The target was bacterial tRNA-specific adenosine deaminase.

Target sequence: MSDEYYMSLAIEEAKKAADVNEVPVGAVIVYNDQVIAKCHNYKEHSNKTIAHAEILAIEKANCYFDSWYLNDCTLYVTLEPCMMCTGAIVQSRIKRVVFGAADSRWPGMSILLNDYTYNHEVELTSGVLKEECSSILSNYFRSKRRIC

Starting minibinder sequence: NSLEEQLKKLPPGSPAYKAIKKQIKARKMIIEKLEAMLYNIRDGAMSKREAKRILKMHERIVRRHKFENDPDIIKLLRQIREAIAA

This is the structural model for those sequences.
Amino acid sequence: MSDEYYMSLAIEEAKKAADVNEVPVGAVIVYNDQVIAKCHNYKEHSNKTIAHAEILAIEKANCYFDSWYLNDCTLYVTLEPCMMCTGAIVQSRIKRVVFGAADSRWPGMSILLNDYTYNHEVELTSGVLKEECSSILSNYFRSKRRIC
Amino acid sequence: NSLEEQLKKLPPGSPAYKAIKKQIKARKMIIEKLEAMLYNIRDGAMSKREAKRILKMHERIVRRHKFENDPDIIKLLRQIREAIAA
Repeated sequence: MSDEYYMSLAIEEAKKAADVNEVPVGAVIVYNDQVIAKCHNYKEHSNKTIAHAEILAIEKANCYFDSWYLNDCTLYVTLEPCMMCTGAIVQSRIKRVVFGAADSRWPGMSILLNDYTYNHEVELTSGVLKEECSSILSNYFRSKRRIC
Repeated sequence: NSLEEQLKKLPPGSPAYKAIKKQIKARKMIIEKLEAMLYNIRDGAMSKREAKRILKMHERIVRRHKFENDPDIIKLLRQIREAIAA
């Protein structure tokens, strides 16, 4: 299946997050052309600082394999991972990350991977369904600014 | 563009080749981030106050990677400053 197909599944998860007033980020993990995790941001409802879509998806994939080791997995996420999630991704040995929208508010994974050397190299692809991913985020943040 | 031309002149796998490839990747990502920022300001998803703070971060990143004289990046930064001032 294409990168666009799997990103579309992550977008569906992002929309679920928007529907429950979470920052609308969705994540999907793929192994051998099989979706093994679909998650969205859940920080506000769980009261857990680390409950980002990427972290939740990694945890589900860890359960799938009964292992911390995700070296043959690809992570699809609608927004560029932050530094917390970048660390988790590198530690999990995920082979490849595909993101939709670049994060304009933080340096993010793209700069962190470029500026430093790690014991695990992550293949990074950006911009897959970028316009759709950006639109979901901008609609969410615009609606919150109008309320405040 | 100019970096792509420089890359063609270098032996693949050389230290200079690897350095230019890393610069090409950094340039692409910086442009994507600035474009995302401009979109968010124009769409009302990022306030002007927030944008002023975040712009300083992007300017530091641009400077660290030596792109302060890149015409495309200069143009994007100008558009962002104009959007903040509007």

Nothing here was measured; all structures and outcomes are computed predictions.

Round 1 made the substitution E68Q in a loop of the starting design, where the glutamate had no lasting contact with the target. The predicted effect was neutral. The glutamine formed no lasting contact either, so the charge here probably mattered little, and the starting design remained the current lead.

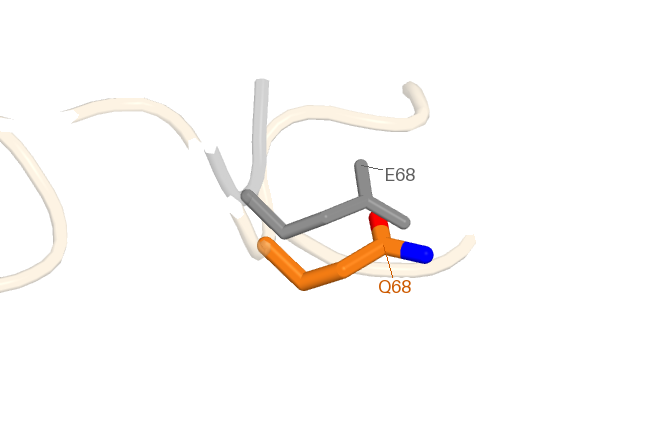
E68Q, with no target residue near enough to draw; close-ups show the old side chain in gray, the new one in orange and target residues in blue. Here and below, any dashes link polar atoms that lie close in one sampled model; some don't hold up in repeat predictions, and the text doesn't count them.

Round 2 tried K33R in helix 2. The lysine formed a salt bridge with target E80, hydrogen-bonded to the target backbone at D103, W106 and P107, and lay against P107 and I111. The substitution was expected to hurt and was dropped. No reliable bound structure emerged for the arginine variant. A site that surrounds lysine's compact ammonium group may be a poor fit for a broad, flat guanidinium of the same charge.

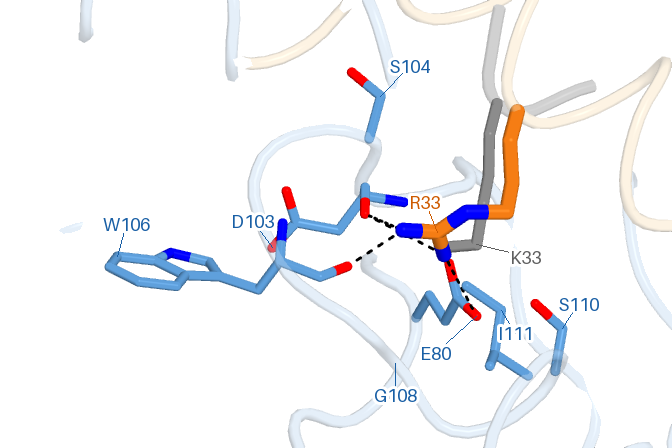
K33R among target E80, D103, W106 and I111.

Round 3 combined N40S in helix 2 with A45W in the following loop. N40 hydrogen-bonded to target S104, while A45 touched target S138 and made a backbone hydrogen bond to target R105. The pair made no appreciable predicted difference and was not kept. The serine only grazed S104, and the tryptophan met target F141 and made a backbone hydrogen bond to target R145. These gains may have been offset as binder M46 and E50 lost R105 and binder K28 lost target S126.

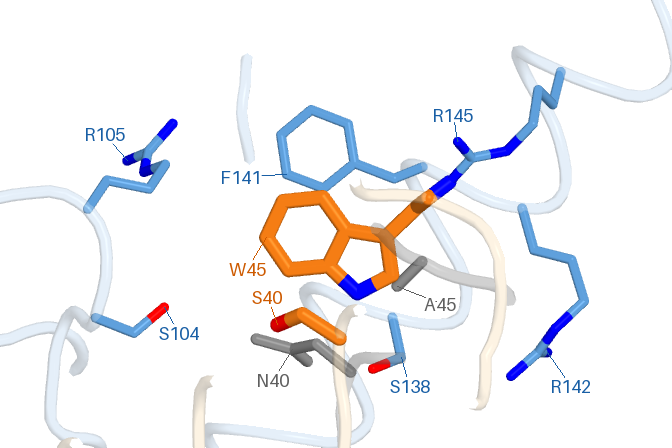
N40S and A45W with target S104, R105, S138, F141 and R145.

In round 4, A45L replaced the same alanine beside target R105 and S138. It was expected neither to help nor to hurt, and alanine stayed. The leucine rested on target S138 and F141, but the same contacts of binder K28, M46 and E50 disappeared. Extra bulk here seemed to trade one set of interactions for another.

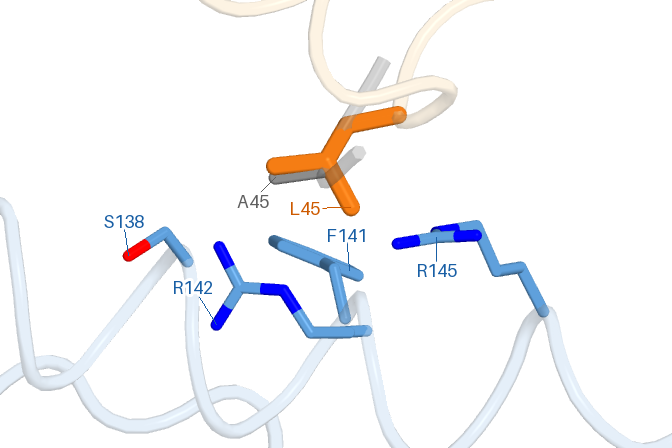
A45L beside target S138, F141, R142 and R145.

Round 5 paired M29Q and M37S in helix 2. M29 lay across target F99, S110 and S126, whereas M37 hardly reached target S104. The prediction was essentially unchanged, and neither was retained. Q29 kept only S110, S37 remained marginal, and contacts shifted at binder K22, K28 and K33. The design apparently did not depend strongly on these methionines.

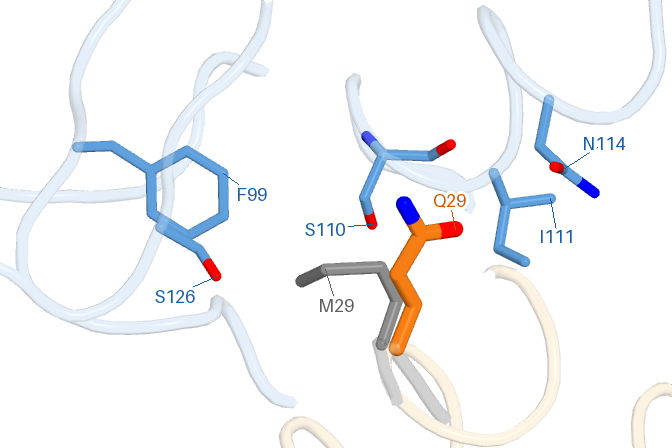
M29Q with target F99, S110 and S126.

Round 6 introduced S47N at a loop position that just brushed target R145. Its predicted effect was negligible, leaving the current lead in place. The asparagine was equally peripheral, which probably explains the tolerance, although binder K28 again lost its hydrogen bond to target S126.

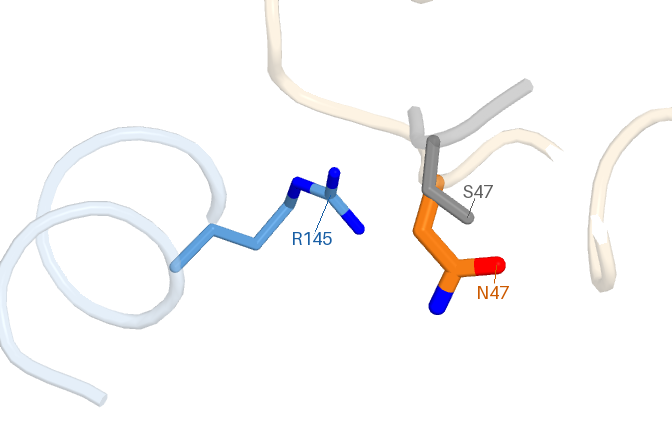
S47N near target R145.

Round 7 tested N40F, replacing the helix 2 asparagine that hydrogen-bonded to target S104. The predicted effect was strongly positive, and this design became the current lead. The phenylalanine settled against target S104, L137 and S138, and binder Y39 also gained contact with S138, while binder K22 eased off target N114. Covering the nonpolar L137 with a ring was probably worth much more than a hydrogen bond that water could replace.

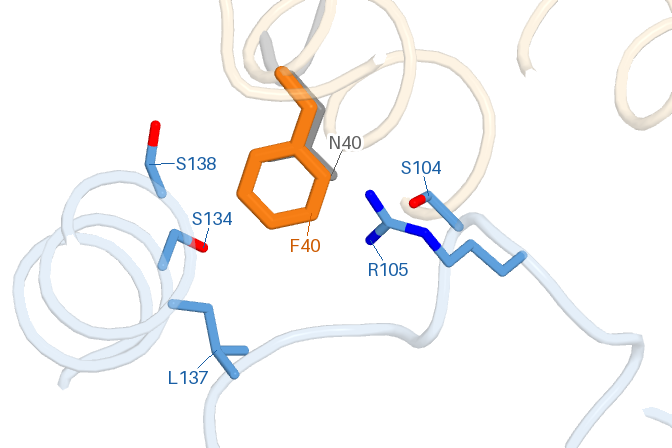
N40F with target S104, L137 and S138.

Round 8 made H65Y in helix 3, where the histidine hydrogen-bonded to target D115. The variant was predicted to be level with the current lead and was set aside. The tyrosine bonded to both target N114 and D115, and binder K22 regained its packing against N114. An added polar contact may have barely repaid the cost of shedding water.

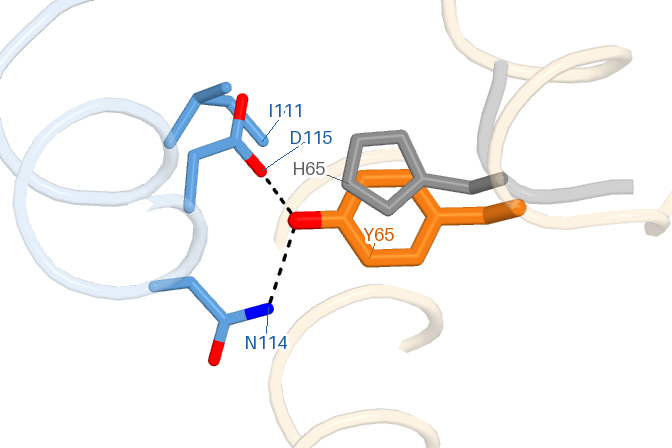
H65Y near target I111, N114 and D115.

In round 9, I61L altered a helix 3 residue resting on target P107. No real change was predicted, so isoleucine was retained. The leucine leaned on target I111 instead, plausibly an even exchange of hydrophobic contacts.

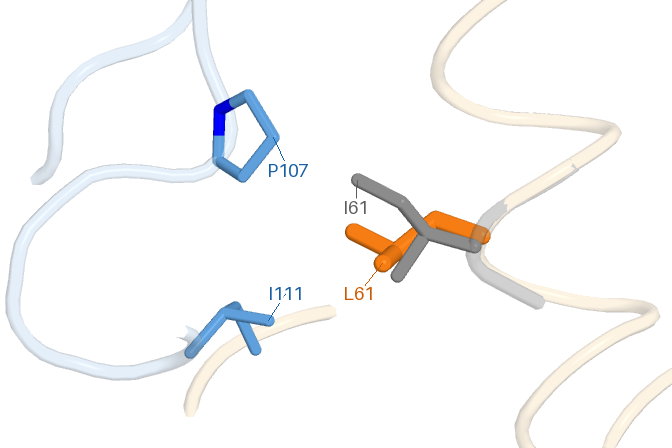
I61L with target P107 and I111.

Round 10 tried R64K in helix 3. In the current lead, the arginine made only glancing contact with target D115. The predicted effect was neutral, and the substitution was not adopted. The lysine did form a salt bridge with D115, suggesting that a charge pair at this spot added little.

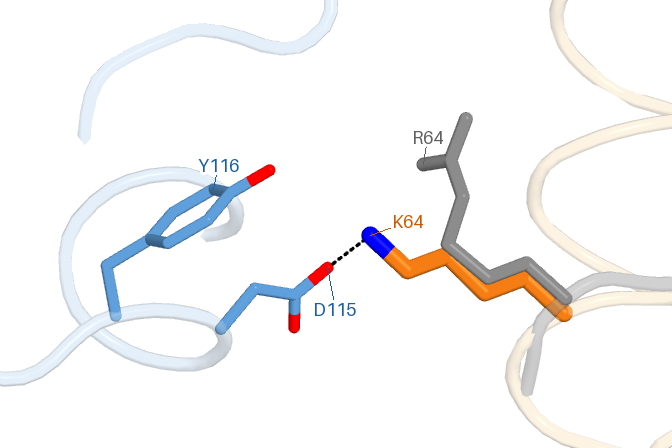
R64K beside target D115 and Y116.

Round 11 combined F40N with V62I. F40 sat against target S104, L137 and S138, while V62 in helix 3 had no persistent target contact. Together they were expected to hurt badly, and both were discarded. N40 recovered its hydrogen bond to S104 without the ring's packing, I62 stayed out of the interface, and binder K28 lost target S126. Given round 7, removing the ring was the likely cause, though V62I was never tested alone.

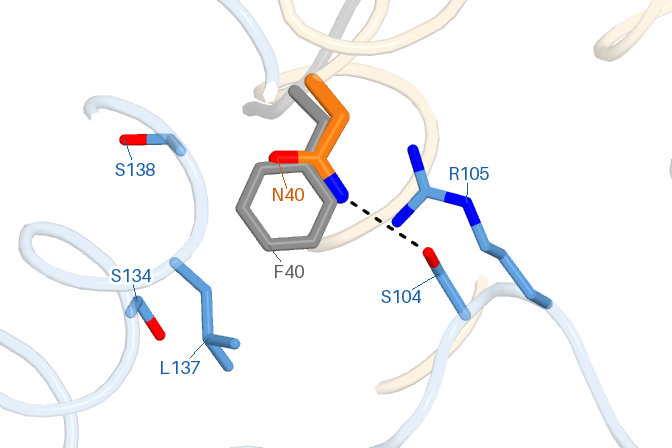
F40N with target S104, L137 and S138.

Round 12 joined K22N in helix 2 to I61L. K22 scarcely touched target N114, and I61 lay on target P107. The prediction hardly moved, and the current lead stood. N22 made a backbone hydrogen bond to N114, L61 again switched to target I111, and binder M57 lost contact with target R105. These small rearrangements may have balanced out.

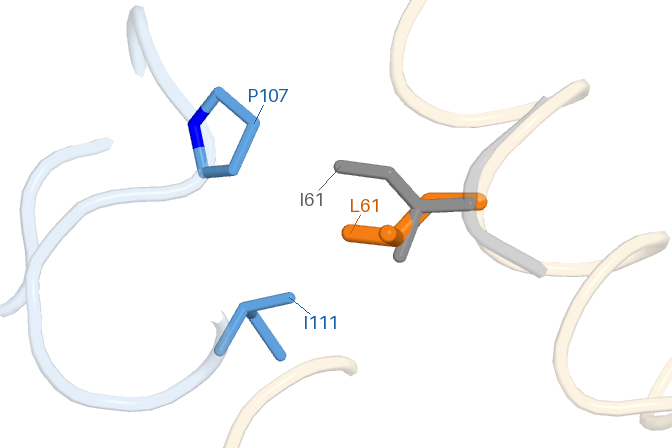
I61L alongside target P107 and I111.

Round 13 placed M46Y in the loop between helices 2 and 3, where the methionine lay along target R105. The predicted effect was negative, so methionine stayed. The tyrosine still touched R105, and added a hydrogen bond to target S104 and a backbone one to target R145. However, binder F40 exchanged S104 for target S134, and binder K28 and M29 both lost target S126. Accommodating the rigid ring may have disturbed the seating of helix 2.

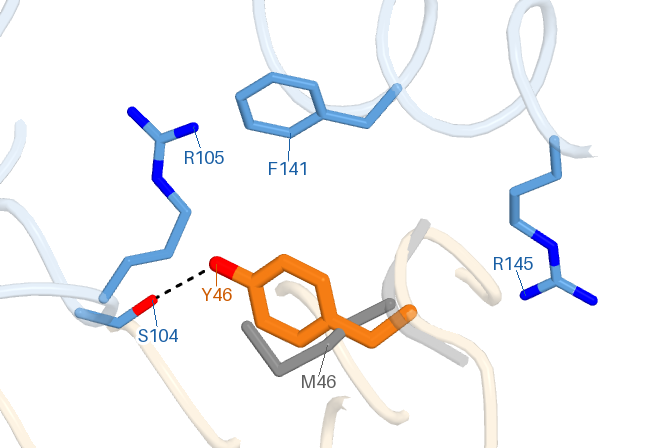
M46Y among target S104, R105, F141 and R145.

Round 14 made A36Q and Y39F in helix 2. A36 only skimmed target A102 and S104, and Y39 rested on target S134 and S138. The pair was expected to help, and both entered the current lead. Q36 lay against S104, which binder F40 gave up, and hydrogen-bonded to S134; F39 kept the tyrosine's contacts. The longer glutamine may have filled a gap, but neither substitution was tried alone, so the credit belongs to the pair.

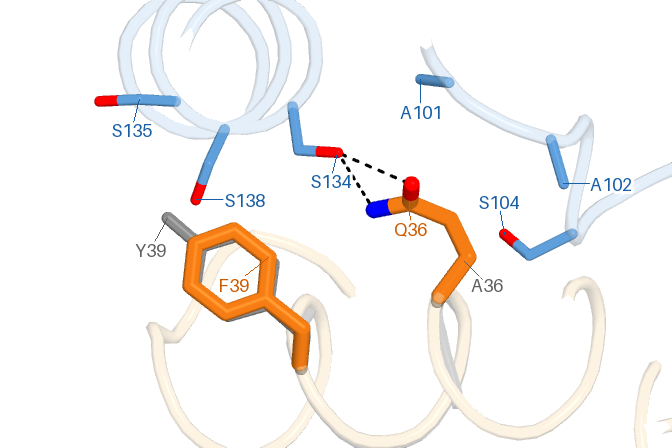
A36Q and Y39F with target A102, S104, S134 and S138.

In round 15, A26F replaced a helix 2 alanine that hardly reached target N114. The predicted effect was positive, and the substitution was carried forward. The ring covered target I111 and N114. Binder K25 and M29 gained contacts with target L124, and binder E32 formed a salt bridge with target K130, while binder K22 lost a hydrogen bond to the N114 backbone. Burying more nonpolar surface probably helped seat this part of the helix.

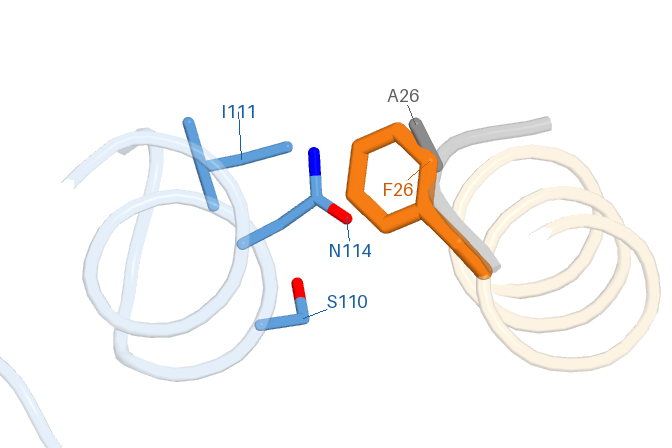
A26F beside target S110, I111 and N114.

Round 16 tested M37S alone, at the methionine that grazed target S104. Expected neither to help nor to hurt, it was left out. The serine hydrogen-bonded to the S104 backbone, and binder Q36, F39 and F40 gained packing, but binder H58 lost its hold on S104 and binder K33 lost target A102. The gains and losses appeared to cancel.

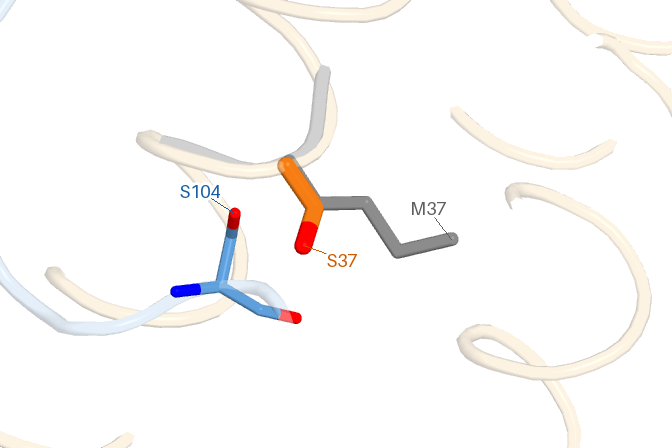
M37S near target S104.

Round 17 tried E32I in helix 2, where the glutamate hydrogen-bonded to target S126 and paired with target K130. This was expected to hurt, and glutamate was kept. The isoleucine made only faint contact with target A102 and S126, and binder E35 also lost its salt bridge to K130. A nonpolar side chain presumably had little to offer this polar, positively charged patch.

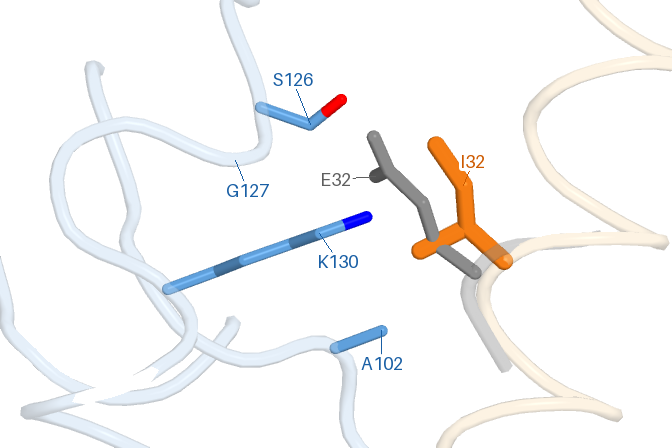
E32I with target A102, S126 and K130.

Round 18 made F40H, at a ring that by then contacted target R105, L137, S138 and F141. The predicted effect was negative, and the current lead was unchanged. The histidine hydrogen-bonded to target S104 and R105 and still touched S138, but lost L137 and F141; binder E32 also lost its bridge to target K130. As with asparagine, hydrogen bonds seemed a poor replacement for hydrophobic packing here.

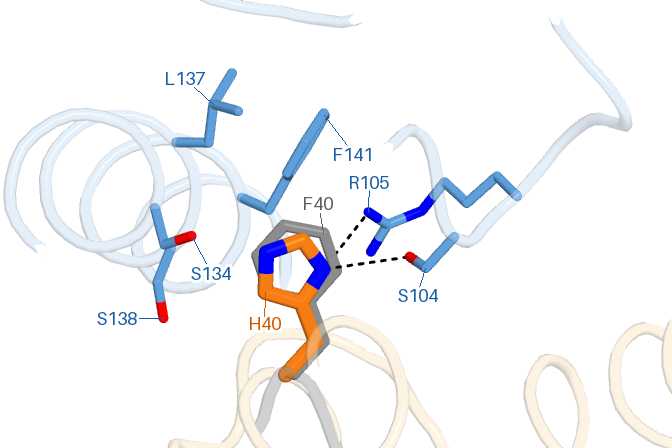
F40H among target S104, R105, L137, S138 and F141.

The best design overall came from round 15. It carried A26F, A36Q, Y39F and N40F, had a confidently modelled interface, and was predicted to be far better than the start.

Final sequence: NSLEEQLKKLPPGSPAYKAIKKQIKFRKMIIEKLEQMLFFIRDGAMSKREAKRILKMHERIVRRHKFENDPDIIKLLRQIREAIAA

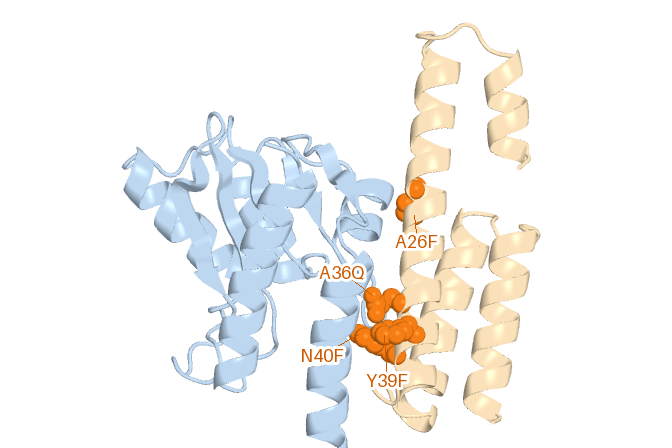
The final complex, with the target in pale blue, the binder in pale orange and side chains that differ from the start as orange spheres.

For this target, the predictions favored a binder anchored by helix 2, with phenylalanine at position 40 against target L137, S138 and F141, and another at position 26 over target I111 and N114. Between them, they favored lysine at 33 for target E80 and the nearby loop backbone, and glutamate at 32 for target S126 and K130. Glutamine at 36 and phenylalanine at 39 were favored as a pair near target S134. Binder D43, E50, I54, M57 and H58 added modelled contacts with target R142 or the S104 to P107 loop, but were never varied.

The predictions argued against arginine at binder position 33, isoleucine at 32, tyrosine at 46, and polar residues such as asparagine or histidine at 40. Larger residues at 45 and the substitutions tried at 61, 64 and 65 brought no expected benefit. Extra hydrogen bonds or salt bridges were often not enough: the favored designs added packing along helix 2 while preserving the charged contacts of K33 and E32.